# Interface edits in a nanobody designed against ribosomal silencing factor RsfS

The nanobody covered a surface of ribosomal silencing factor RsfS, from Candidatus Kinetoplastibacterium, formed by a helical stretch near the C-terminus and the adjoining strands and loops. All structures and binding outcomes described here were computed, and none was measured.

Target sequence: MCIDKLQQNIIEILEDLKSQDIVILDTKSNTILFDKMIITTSSSNRHGRAIATNLYKTKNKLNKSIKIEGVENGDWIIVDLEDIVVHIMQKDYRDLYDLESLWNK

Starting nanobody sequence: DVQLQESGGGSVQAGGSLTLSCTASGLIYPSTITGWYRQAPGKERELIATISSDGTPKYKDSVQGRFIITRDNTGDNTKSTVTLQMNRLKPEDTAVYYCNTLNATEFVQTWGQGTRVTVSS

Folding the sequences together gives this model.
């Protein structure tokens, strides 16, 4: 699956589950570990976990190895889809870590 | 790979100050972000401050203006120290304080064991 189709599938899930403030960053110039980072805001731990669960359920369709971190707590969940890394964060966490500023240089 | 050691906790009266330190040893990546969390008795752990590798701090509203996070930028790639200066302490600041580092390129988190801070009225 090409990275554009992977990205489209991820964005559809995020939108269907009503996550907020979806940002897509091209990270190729910063690292060789992944090509894109997607950051989105969850409204609750449960909401974040639901998003992560739906991303996980698509693993056969995505034909990717999926690693998930932080699902037990739910405040900040990282879904590693090899070429794309998805950050699902409650607002406080997103504001304090400010990953966008780290990668926008 | 990365090991964290917190220090500087203890007891202090309200209005006092304490300085916490978090020393990270091992491989240190340019994209590492260090955060301080705290967990008060019976409450969930909360993130209160972060500092990026370039020294940019961010604070939760409850500590803004009273706490100062800084990082030692000595250029040693194998060791880093992050400091949390806590001023005008309140009994509500009583908690176990944890430092956490995030390798933002591999998204691997490392946690310290915690240091207890008690603020008596």
């Amino acid at each position: 699956m090409c990275i554009d189709k992977l990205q489209q599938n991820i964005i559809e899930i995020l939108e269907d589950l009503k996550s907020q403030d979806i940002v897509i960053l091209d990270t190729k110039s910063n690292t060789i570990l992944f090509d894109k980072m997607i950051i989105t805001t969850s409204s609750s731990n449960r909401h974040g976990r639901a998003i992560a669960t739906n991303l996980y359920k698509t693993k056969n369709k995505l034909n990717k190895s999926i690693k998930i971190e932080g699902v037990e707590n739910g405040d900040w969940i990282i879904v590693d889809l090899e070429d794309i890394v998805v950050h699902i964060m409650q607002k406080d966490y997103r504001d304090l870590y400010d990953l966008e500023s780290l990668w926008n240089k | 790979d990365v090991q964290l050691q917190e220090s500087g906790g203890g007891s202090v009266q309200a209005g006092g100050s304490l300085t916490l330190s978090c020393t990270a040893s091992g491989l240190i990546y340019p994209s590492t972000i260090t955060g301080w969390y705290r967990q008060a008795p019976g409450k969930e752990r909360e993130l209160i401050a972060t500092i990026s590798s370039d020294g940019t701090p961010k604070y939760k509203d409850s500590v803004q203006g009273r706490f100062i996070i800084t990082r030692d930028n000595t250029g040693d790639n194998t060791k880093s120290t992050v400091t949390l200066q806590m001023n005008r302490l309140k009994p509500e600041d009583t908690a176990v304080y944890y430092c956490n580092t995030l390798n933002a390129t591999e998204f691997v988190q490392t946690w310290g064991q915690g240091t207890r801070v008690t603020v008596s009225s």

Residues are numbered sequentially along each chain, not by an antibody scheme. In the starting model, binder Ile33, Tyr37, Leu47 and Thr50 covered target Tyr93, Leu96 and Tyr97, with hydrogen bonds from binder Tyr37 and Asn100 to Tyr97. Binder Lys58 and Lys60 formed salt bridges with target Asp98 and Asp92, respectively, while CDR3 reached the strands. Each trial was compared with the current lead, initially this design.

## Trial 1. G35M

With G35M in CDR1, predicted binding fell sharply. Binder Gly35 had just grazed target Tyr97, and the methionine variant could not be placed reliably on the target. Having no side chain, glycine probably left room for the tyrosine ring that methionine would fill. The edit was discarded.

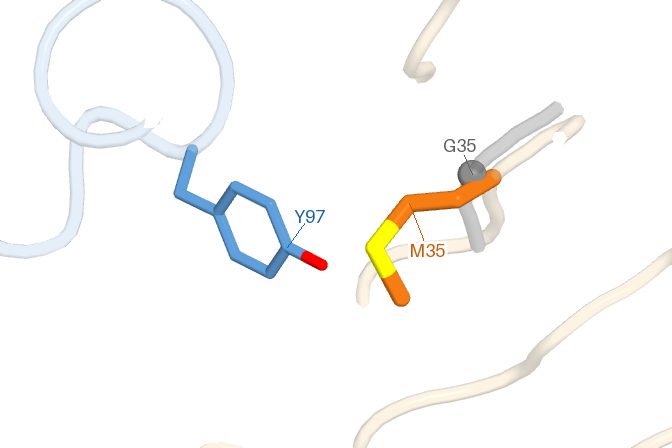
G35M is shown near target Tyr97, with the old residue in gray, the new side chain in orange and the target in blue. These views use one predicted model apiece and draw its polar contacts as dashes; a bond that most other predictions lack is treated as absent in the text.

## Trial 2. L102F and T105I

The CDR3 pair L102F and T105I was a predicted gain for binding and became the current lead. Binder Leu102 had rested against target Trp76 and Tyr97, whereas Phe102 lay against Trp76 and Ile78. Binder Thr105 had only brushed target Leu33 and Phe34, whereas Ile105 packed against Leu33 and Trp103. Both edits brought more nonpolar surface to hydrophobic parts of the target, a plausible source of the gain, but their contributions could not be separated.

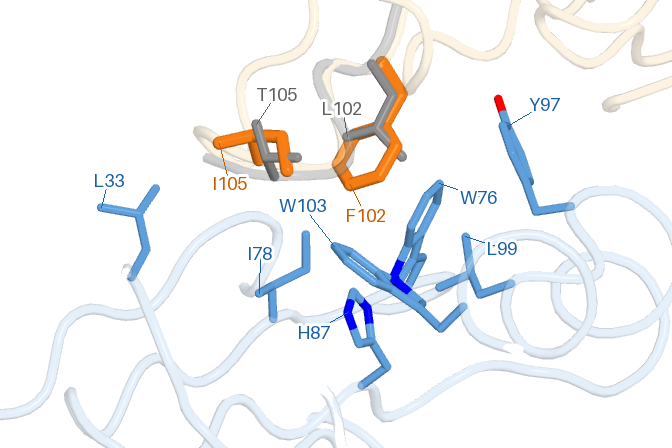
L102F and T105I are shown among target Leu33, Trp76, Ile78, Tyr97 and Trp103.

## Trial 3. I33S and A104S

Relative to the current lead, I33S with A104S was predicted to disfavor complex formation. In CDR1, the packing of binder Ile33 against target Tyr97 dwindled to a faint contact with serine. In CDR3, Ala104 had skimmed target Phe34, Leu102 and Trp103, while Ser104 settled against Trp103. Lost nonpolar cover over Tyr97 seemed the likelier cause, although neither edit was isolated. Both were dropped.

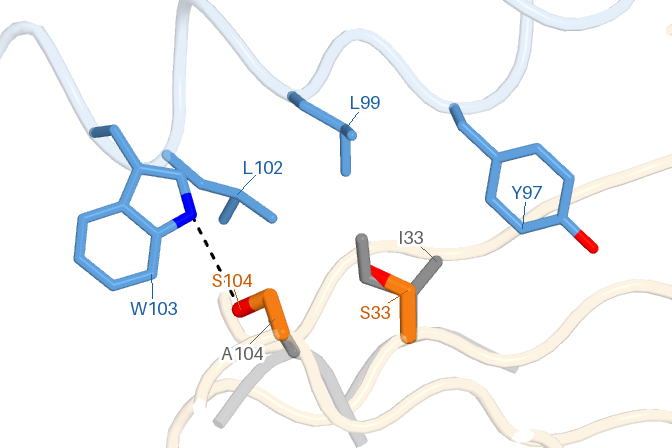
I33S and A104S are shown with target Tyr97, Leu99, Leu102 and Trp103.

## Trial 4. K58R

For K58R in CDR2, the computed call was no clear difference. Like lysine, arginine lay against target Leu96 and Asp98 and formed a salt bridge with the aspartate. Either long, positively charged side chain appeared to suit this site, and the current lead kept lysine.

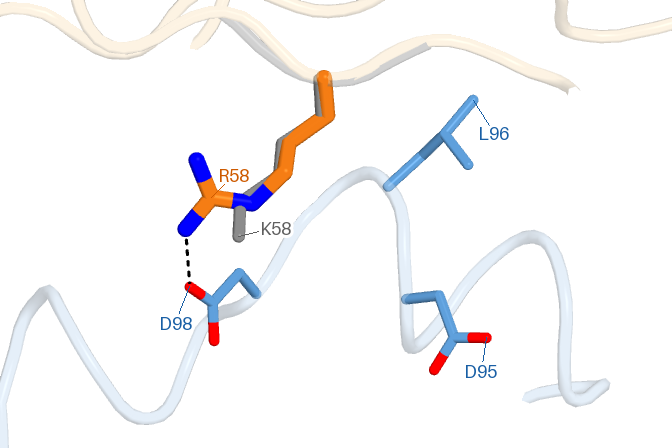
K58R is shown beside target Asp95, Leu96 and Asp98.

## Trial 5. T50I and Y59S

All told, the variant with T50I and Y59S in CDR2 was predicted to bind far more weakly. Binder Ile50 still met target Leu96 and Tyr97, but lost the hydrogen bond that threonine had made to the Leu96 backbone. Binder position 59 stayed in marginal contact with Leu96, and binder Lys58 lost its packing against target Asp98. Covering a backbone polar group without offering it a partner may have been costly, though Y59S could also have contributed. Neither edit was kept.

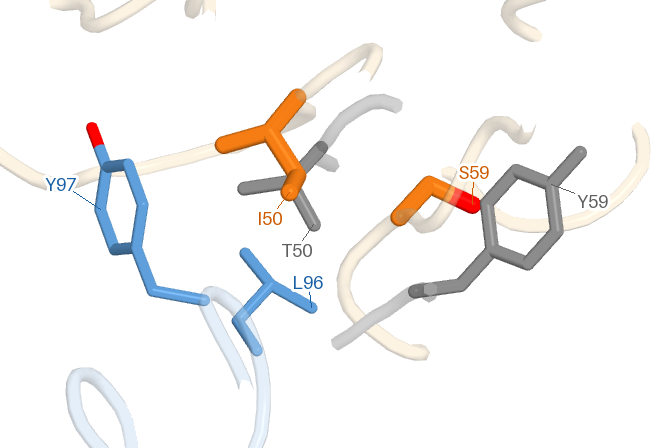
T50I and Y59S are shown with target Leu96 and Tyr97.

## Trial 6. S31G

With S31G in CDR1, predicted binding stayed about where it was. Serine and glycine each made only glancing contact with target Leu102, suggesting that the hydroxyl added little. The current lead was unchanged.

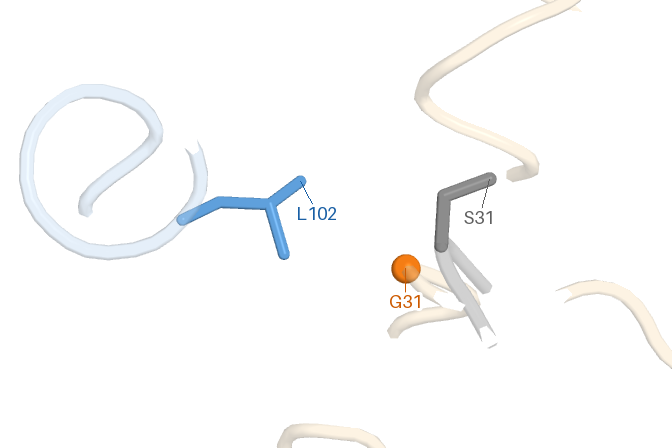
S31G is shown near target Leu102.

## Trial 7. T50W and F102D

Together, T50W and F102D were a large predicted loss for binding and were discarded. Binder Thr50 had fitted against target Leu96 and Tyr97, hydrogen-bonding to the Leu96 backbone, and binder Phe102 had covered target Trp76 and Ile78. The variant gave no dependable arrangement of the complex. Tryptophan may have crowded the threonine site, and aspartate would bring a charge to a nonpolar patch, so either could have been responsible.

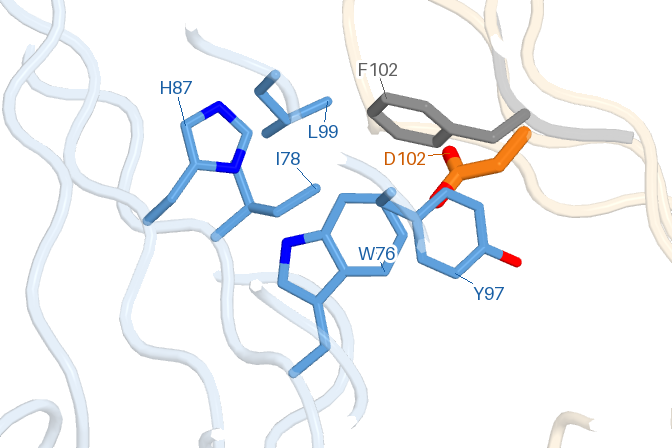
F102D, laid onto the earlier design's pose, is shown with target Trp76, Ile78, His87, Tyr97 and Leu99.

## Trial 8. I33V

Compared with the current lead, I33V appeared in the prediction to disfavor complex formation. Binder Val33 kept isoleucine's contact with target Tyr97 and added one with target Leu102, so the contacts alone did not explain the loss. Being one carbon shorter, valine may have fitted less snugly in this design. Isoleucine was retained.

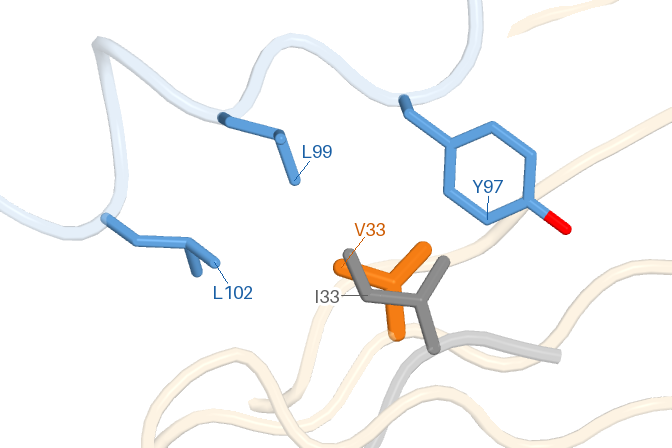
I33V is shown with target Tyr97, Leu99 and Leu102.

## Trial 9. Y59R

The computed call on Y59R was no appreciable difference, and it was not adopted. Both side chains only grazed target Leu96. The salt bridge from binder Lys60 to target Asp92 disappeared without evident cost, suggesting that it was not a main support of the interface.

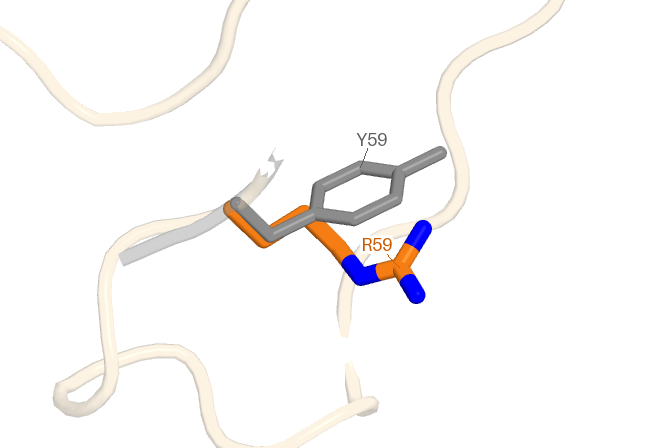
Y59R is shown with no target residue close enough to be drawn.

## Trial 10. A104K

Overall, the A104K variant was expected to bind far more weakly. Binder Ala104 had sat in light contact with target Phe34, Leu102 and Trp103, whereas the lysine variant had no trustworthy placement. A long, charged side chain probably fitted poorly beside these hydrophobic residues, so light contact did not necessarily mean spare room. Alanine stayed.

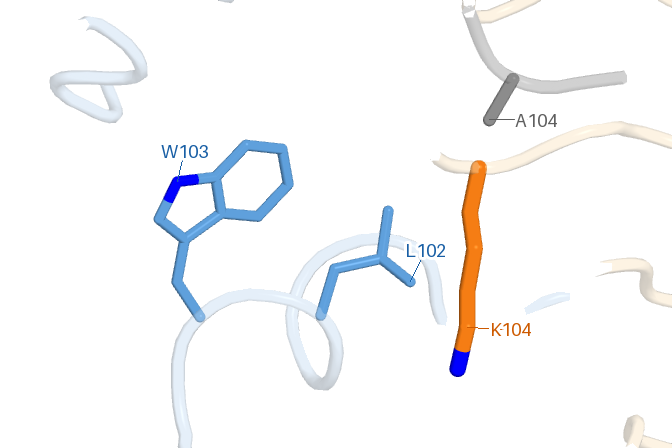
A104K is shown beside target Leu102 and Trp103.

## Trial 11. F107L

F107L in CDR3 was a gain for modelled binding and joined L102F and T105I in the current lead. Binder Phe107 had contacted target Phe34, Ile78, Val85 and His87, whereas Leu107 lay against Asp80 and Val85. Meanwhile, binder Phe102 gained contact with target His87. The smaller leucine may have let the neighboring ring settle more fully onto the strands while still offering Val85 a nonpolar partner.

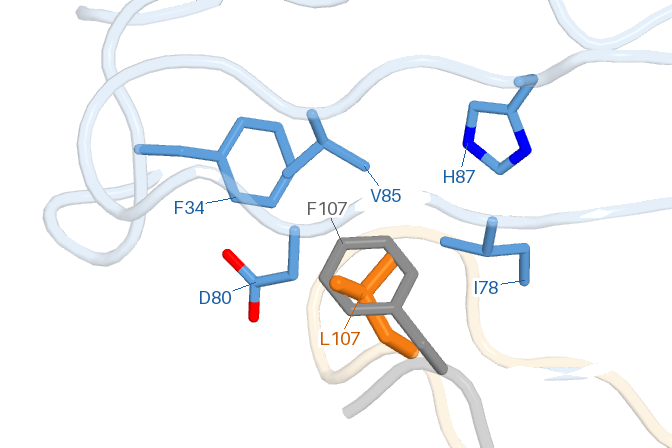
F107L is shown among target Phe34, Ile78, Asp80, Val85 and His87.

## Trial 12. I33V and K58R

Relative to the current lead, I33V with K58R seemed to leave predicted complex formation unaffected. Binder Val33 again touched target Leu102 as well as Tyr97, and binder Arg58 preserved lysine's contacts and salt bridge. The earlier cost of valine did not recur alongside F107L and K58R, for reasons the contacts did not reveal. Neither edit was carried forward.

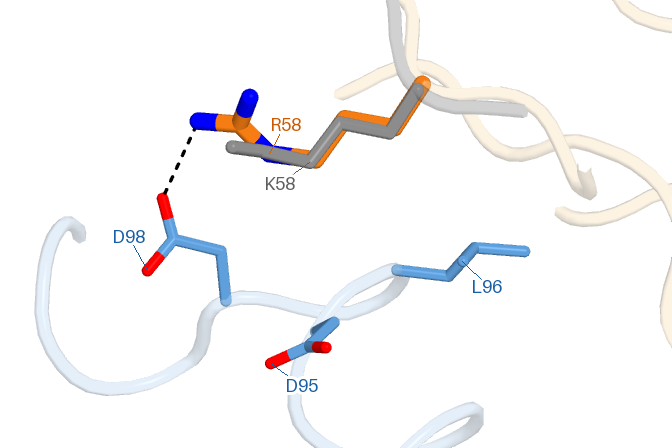
The K58R edit of this pair is shown with target Asp95, Leu96 and Asp98.

## Trial 13. K58R

For K58R alone, now in the presence of F107L, the computed call was again no clear difference. Contact with target Leu96 and the salt bridge to Asp98 persisted, supporting the view that the two basic residues were interchangeable here. Lysine remained.

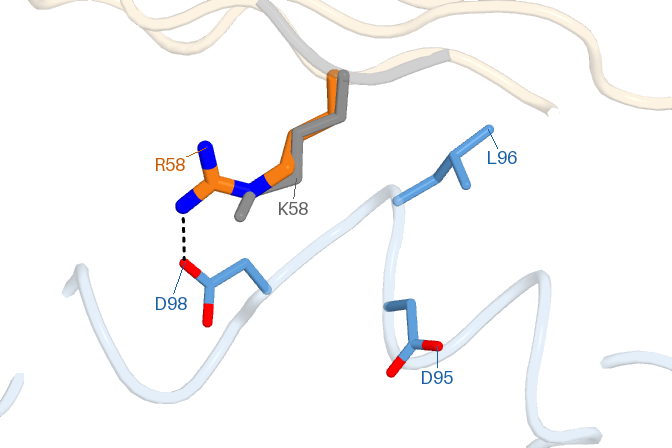
K58R is shown next to target Asp95, Leu96 and Asp98.

## Trial 14. T34I

On balance, the T34I variant was predicted to bind about as well as the current lead. Neither residue at this CDR1 position made a consistent target contact, although both sequence neighbors reached target Tyr97. Binder Ile105 lost its packing against target Trp103 without an apparent penalty. The edit was not kept.

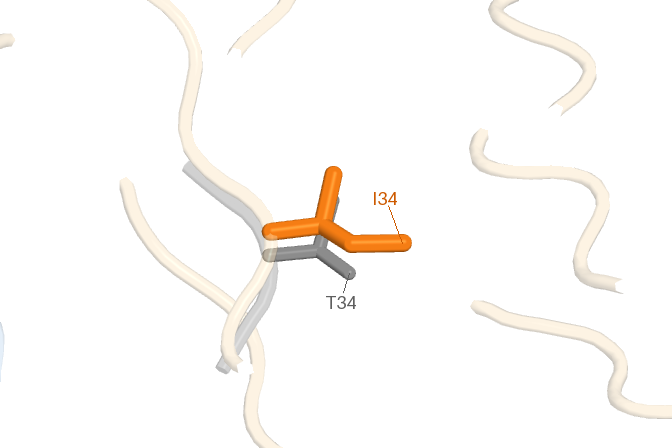
T34I is shown with no target residue near enough to be drawn.

## Trial 15. F102W

With F102W, predicted binding dropped steeply. Binder Trp102 still met target Trp76 and Ile78 but no longer His87, and the hydrogen bond from binder Asn100 to target Tyr97 was lost. The larger indole probably exceeded the available space and disturbed the adjacent polar contact. Phenylalanine was retained.

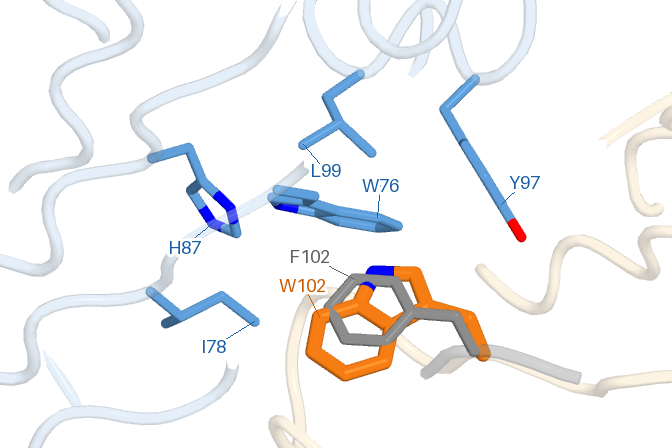
F102W is shown among target Trp76, Ile78, His87, Tyr97 and Leu99.

## Trial 16. I33V and D54R

I33V with D54R was a predicted loss for binding and was set aside. Binder Val33 once more added target Leu102 to the Tyr97 contact. In CDR2, Asp54 had made no lasting target contact, while Arg54 just reached target Ser101 and Asn104. Because valine had given mixed results, the loss could have come from it, from the charge reversal or from both.

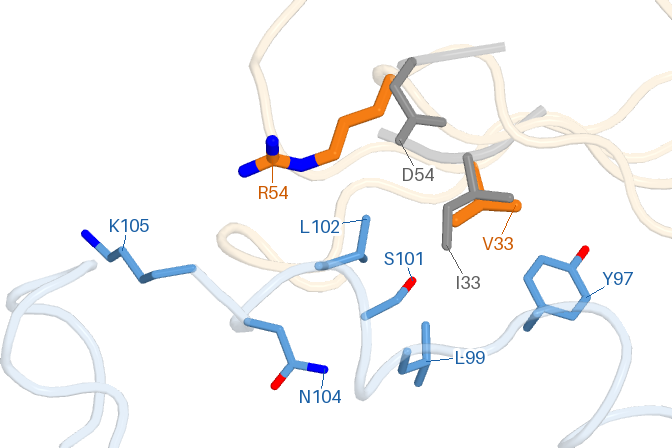
I33V and D54R are shown with target Tyr97, Ser101, Leu102, Asn104 and Lys105.

## Trial 17. D54H

The computed call on D54H was weaker binding, so aspartate stayed. Neither residue contacted the target consistently, leaving no direct explanation. A longer-range attraction between binder Asp54 and nearby target Lys105 would fit both trials that removed the negative charge, but this remained conjecture.

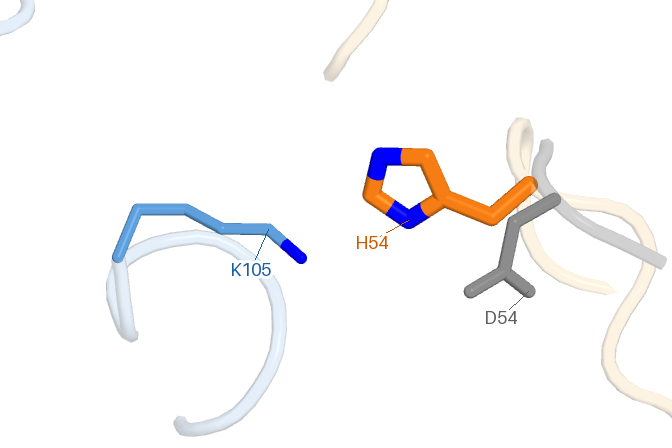
D54H is shown near target Lys105.

## Trial 18. I105Y

Against the current lead, I105Y was predicted to leave complex formation essentially unaffected. Binder Ile105 by then rested against target Thr31 and Trp103. Tyrosine kept both contacts, reached target Asn30 and added a backbone hydrogen bond to Thr31. The extra contacts brought no evident benefit, suggesting that either bulky residue sufficed, and isoleucine was kept.

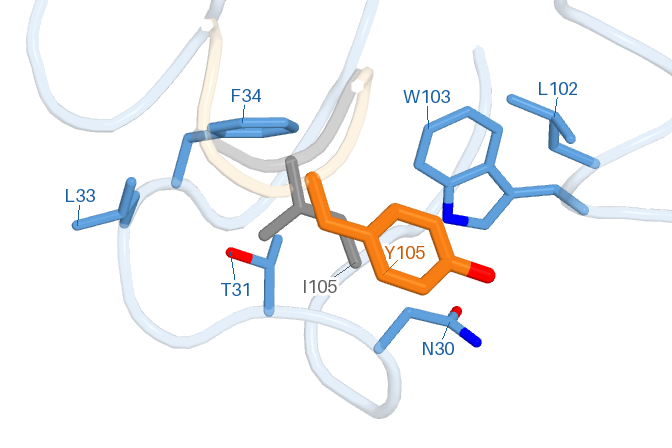
I105Y is shown with target Asn30, Thr31, Leu33, Phe34 and Trp103.

## Trial 19. S31N

All told, the S31N variant was modelled to bind much like the current lead and was not adopted. Asparagine turned serine's slight contact with target Leu102 into closer packing. Since glycine had also been neutral, this binder position appeared to contribute little.

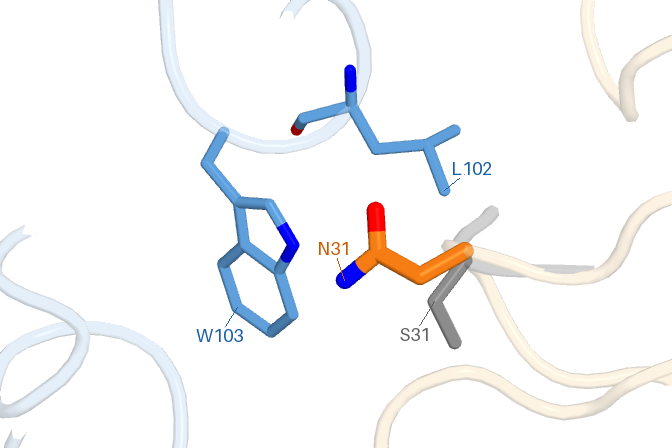
S31N is shown near target Leu102 and Trp103.

## The final design and what the predictions favored

The best design carried L102F, T105I and F107L. It was predicted to bind far better than the starting nanobody, with moderate confidence in the modelled interface.

Final nanobody sequence: DVQLQESGGGSVQAGGSLTLSCTASGLIYPSTITGWYRQAPGKERELIATISSDGTPKYKDSVQGRFIITRDNTGDNTKSTVTLQMNRLKPEDTAVYYCNTFNAIELVQTWGQGTRVTVSS

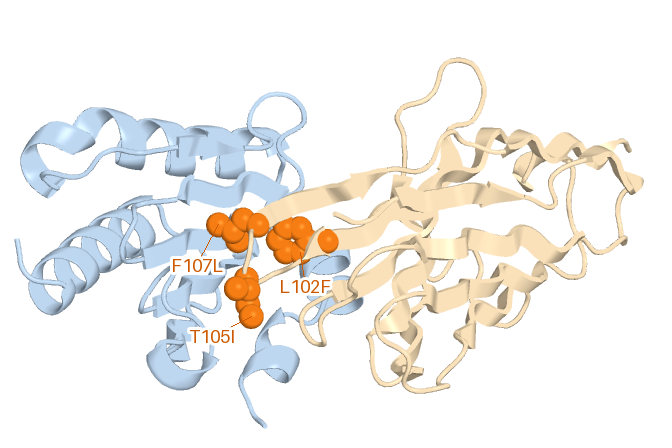
The whole final complex is shown with the target in pale blue, the binder in pale orange and the side chains changed from the start as orange spheres.

On the target's helical surface, the predictions favored a close fit around Leu96 and Tyr97. The binder supplied aliphatic packing from Ile33 and Leu47, hydrogen bonds from Tyr37, Thr50 and Asn100, and apparently free space at Gly35, although positions 37, 47 and 100 were never varied. Lysine or arginine at binder position 58 paired equally well with target Asp98.

Across the strands and nearby residues, the predictions favored hydrophobic CDR3 side chains of matched size: phenylalanine at 102 against target Trp76, Ile78 and His87, leucine at 107 against Val85, and isoleucine or tyrosine at 105 beside Trp103.

They disfavored methionine at binder position 35, tryptophan at 102, lysine at 104 and histidine in place of Asp54. Less certain evidence, from paired edits or mixed results, argued against replacing Thr50, shortening Ile33, or placing aspartate at 102 or arginine at 54.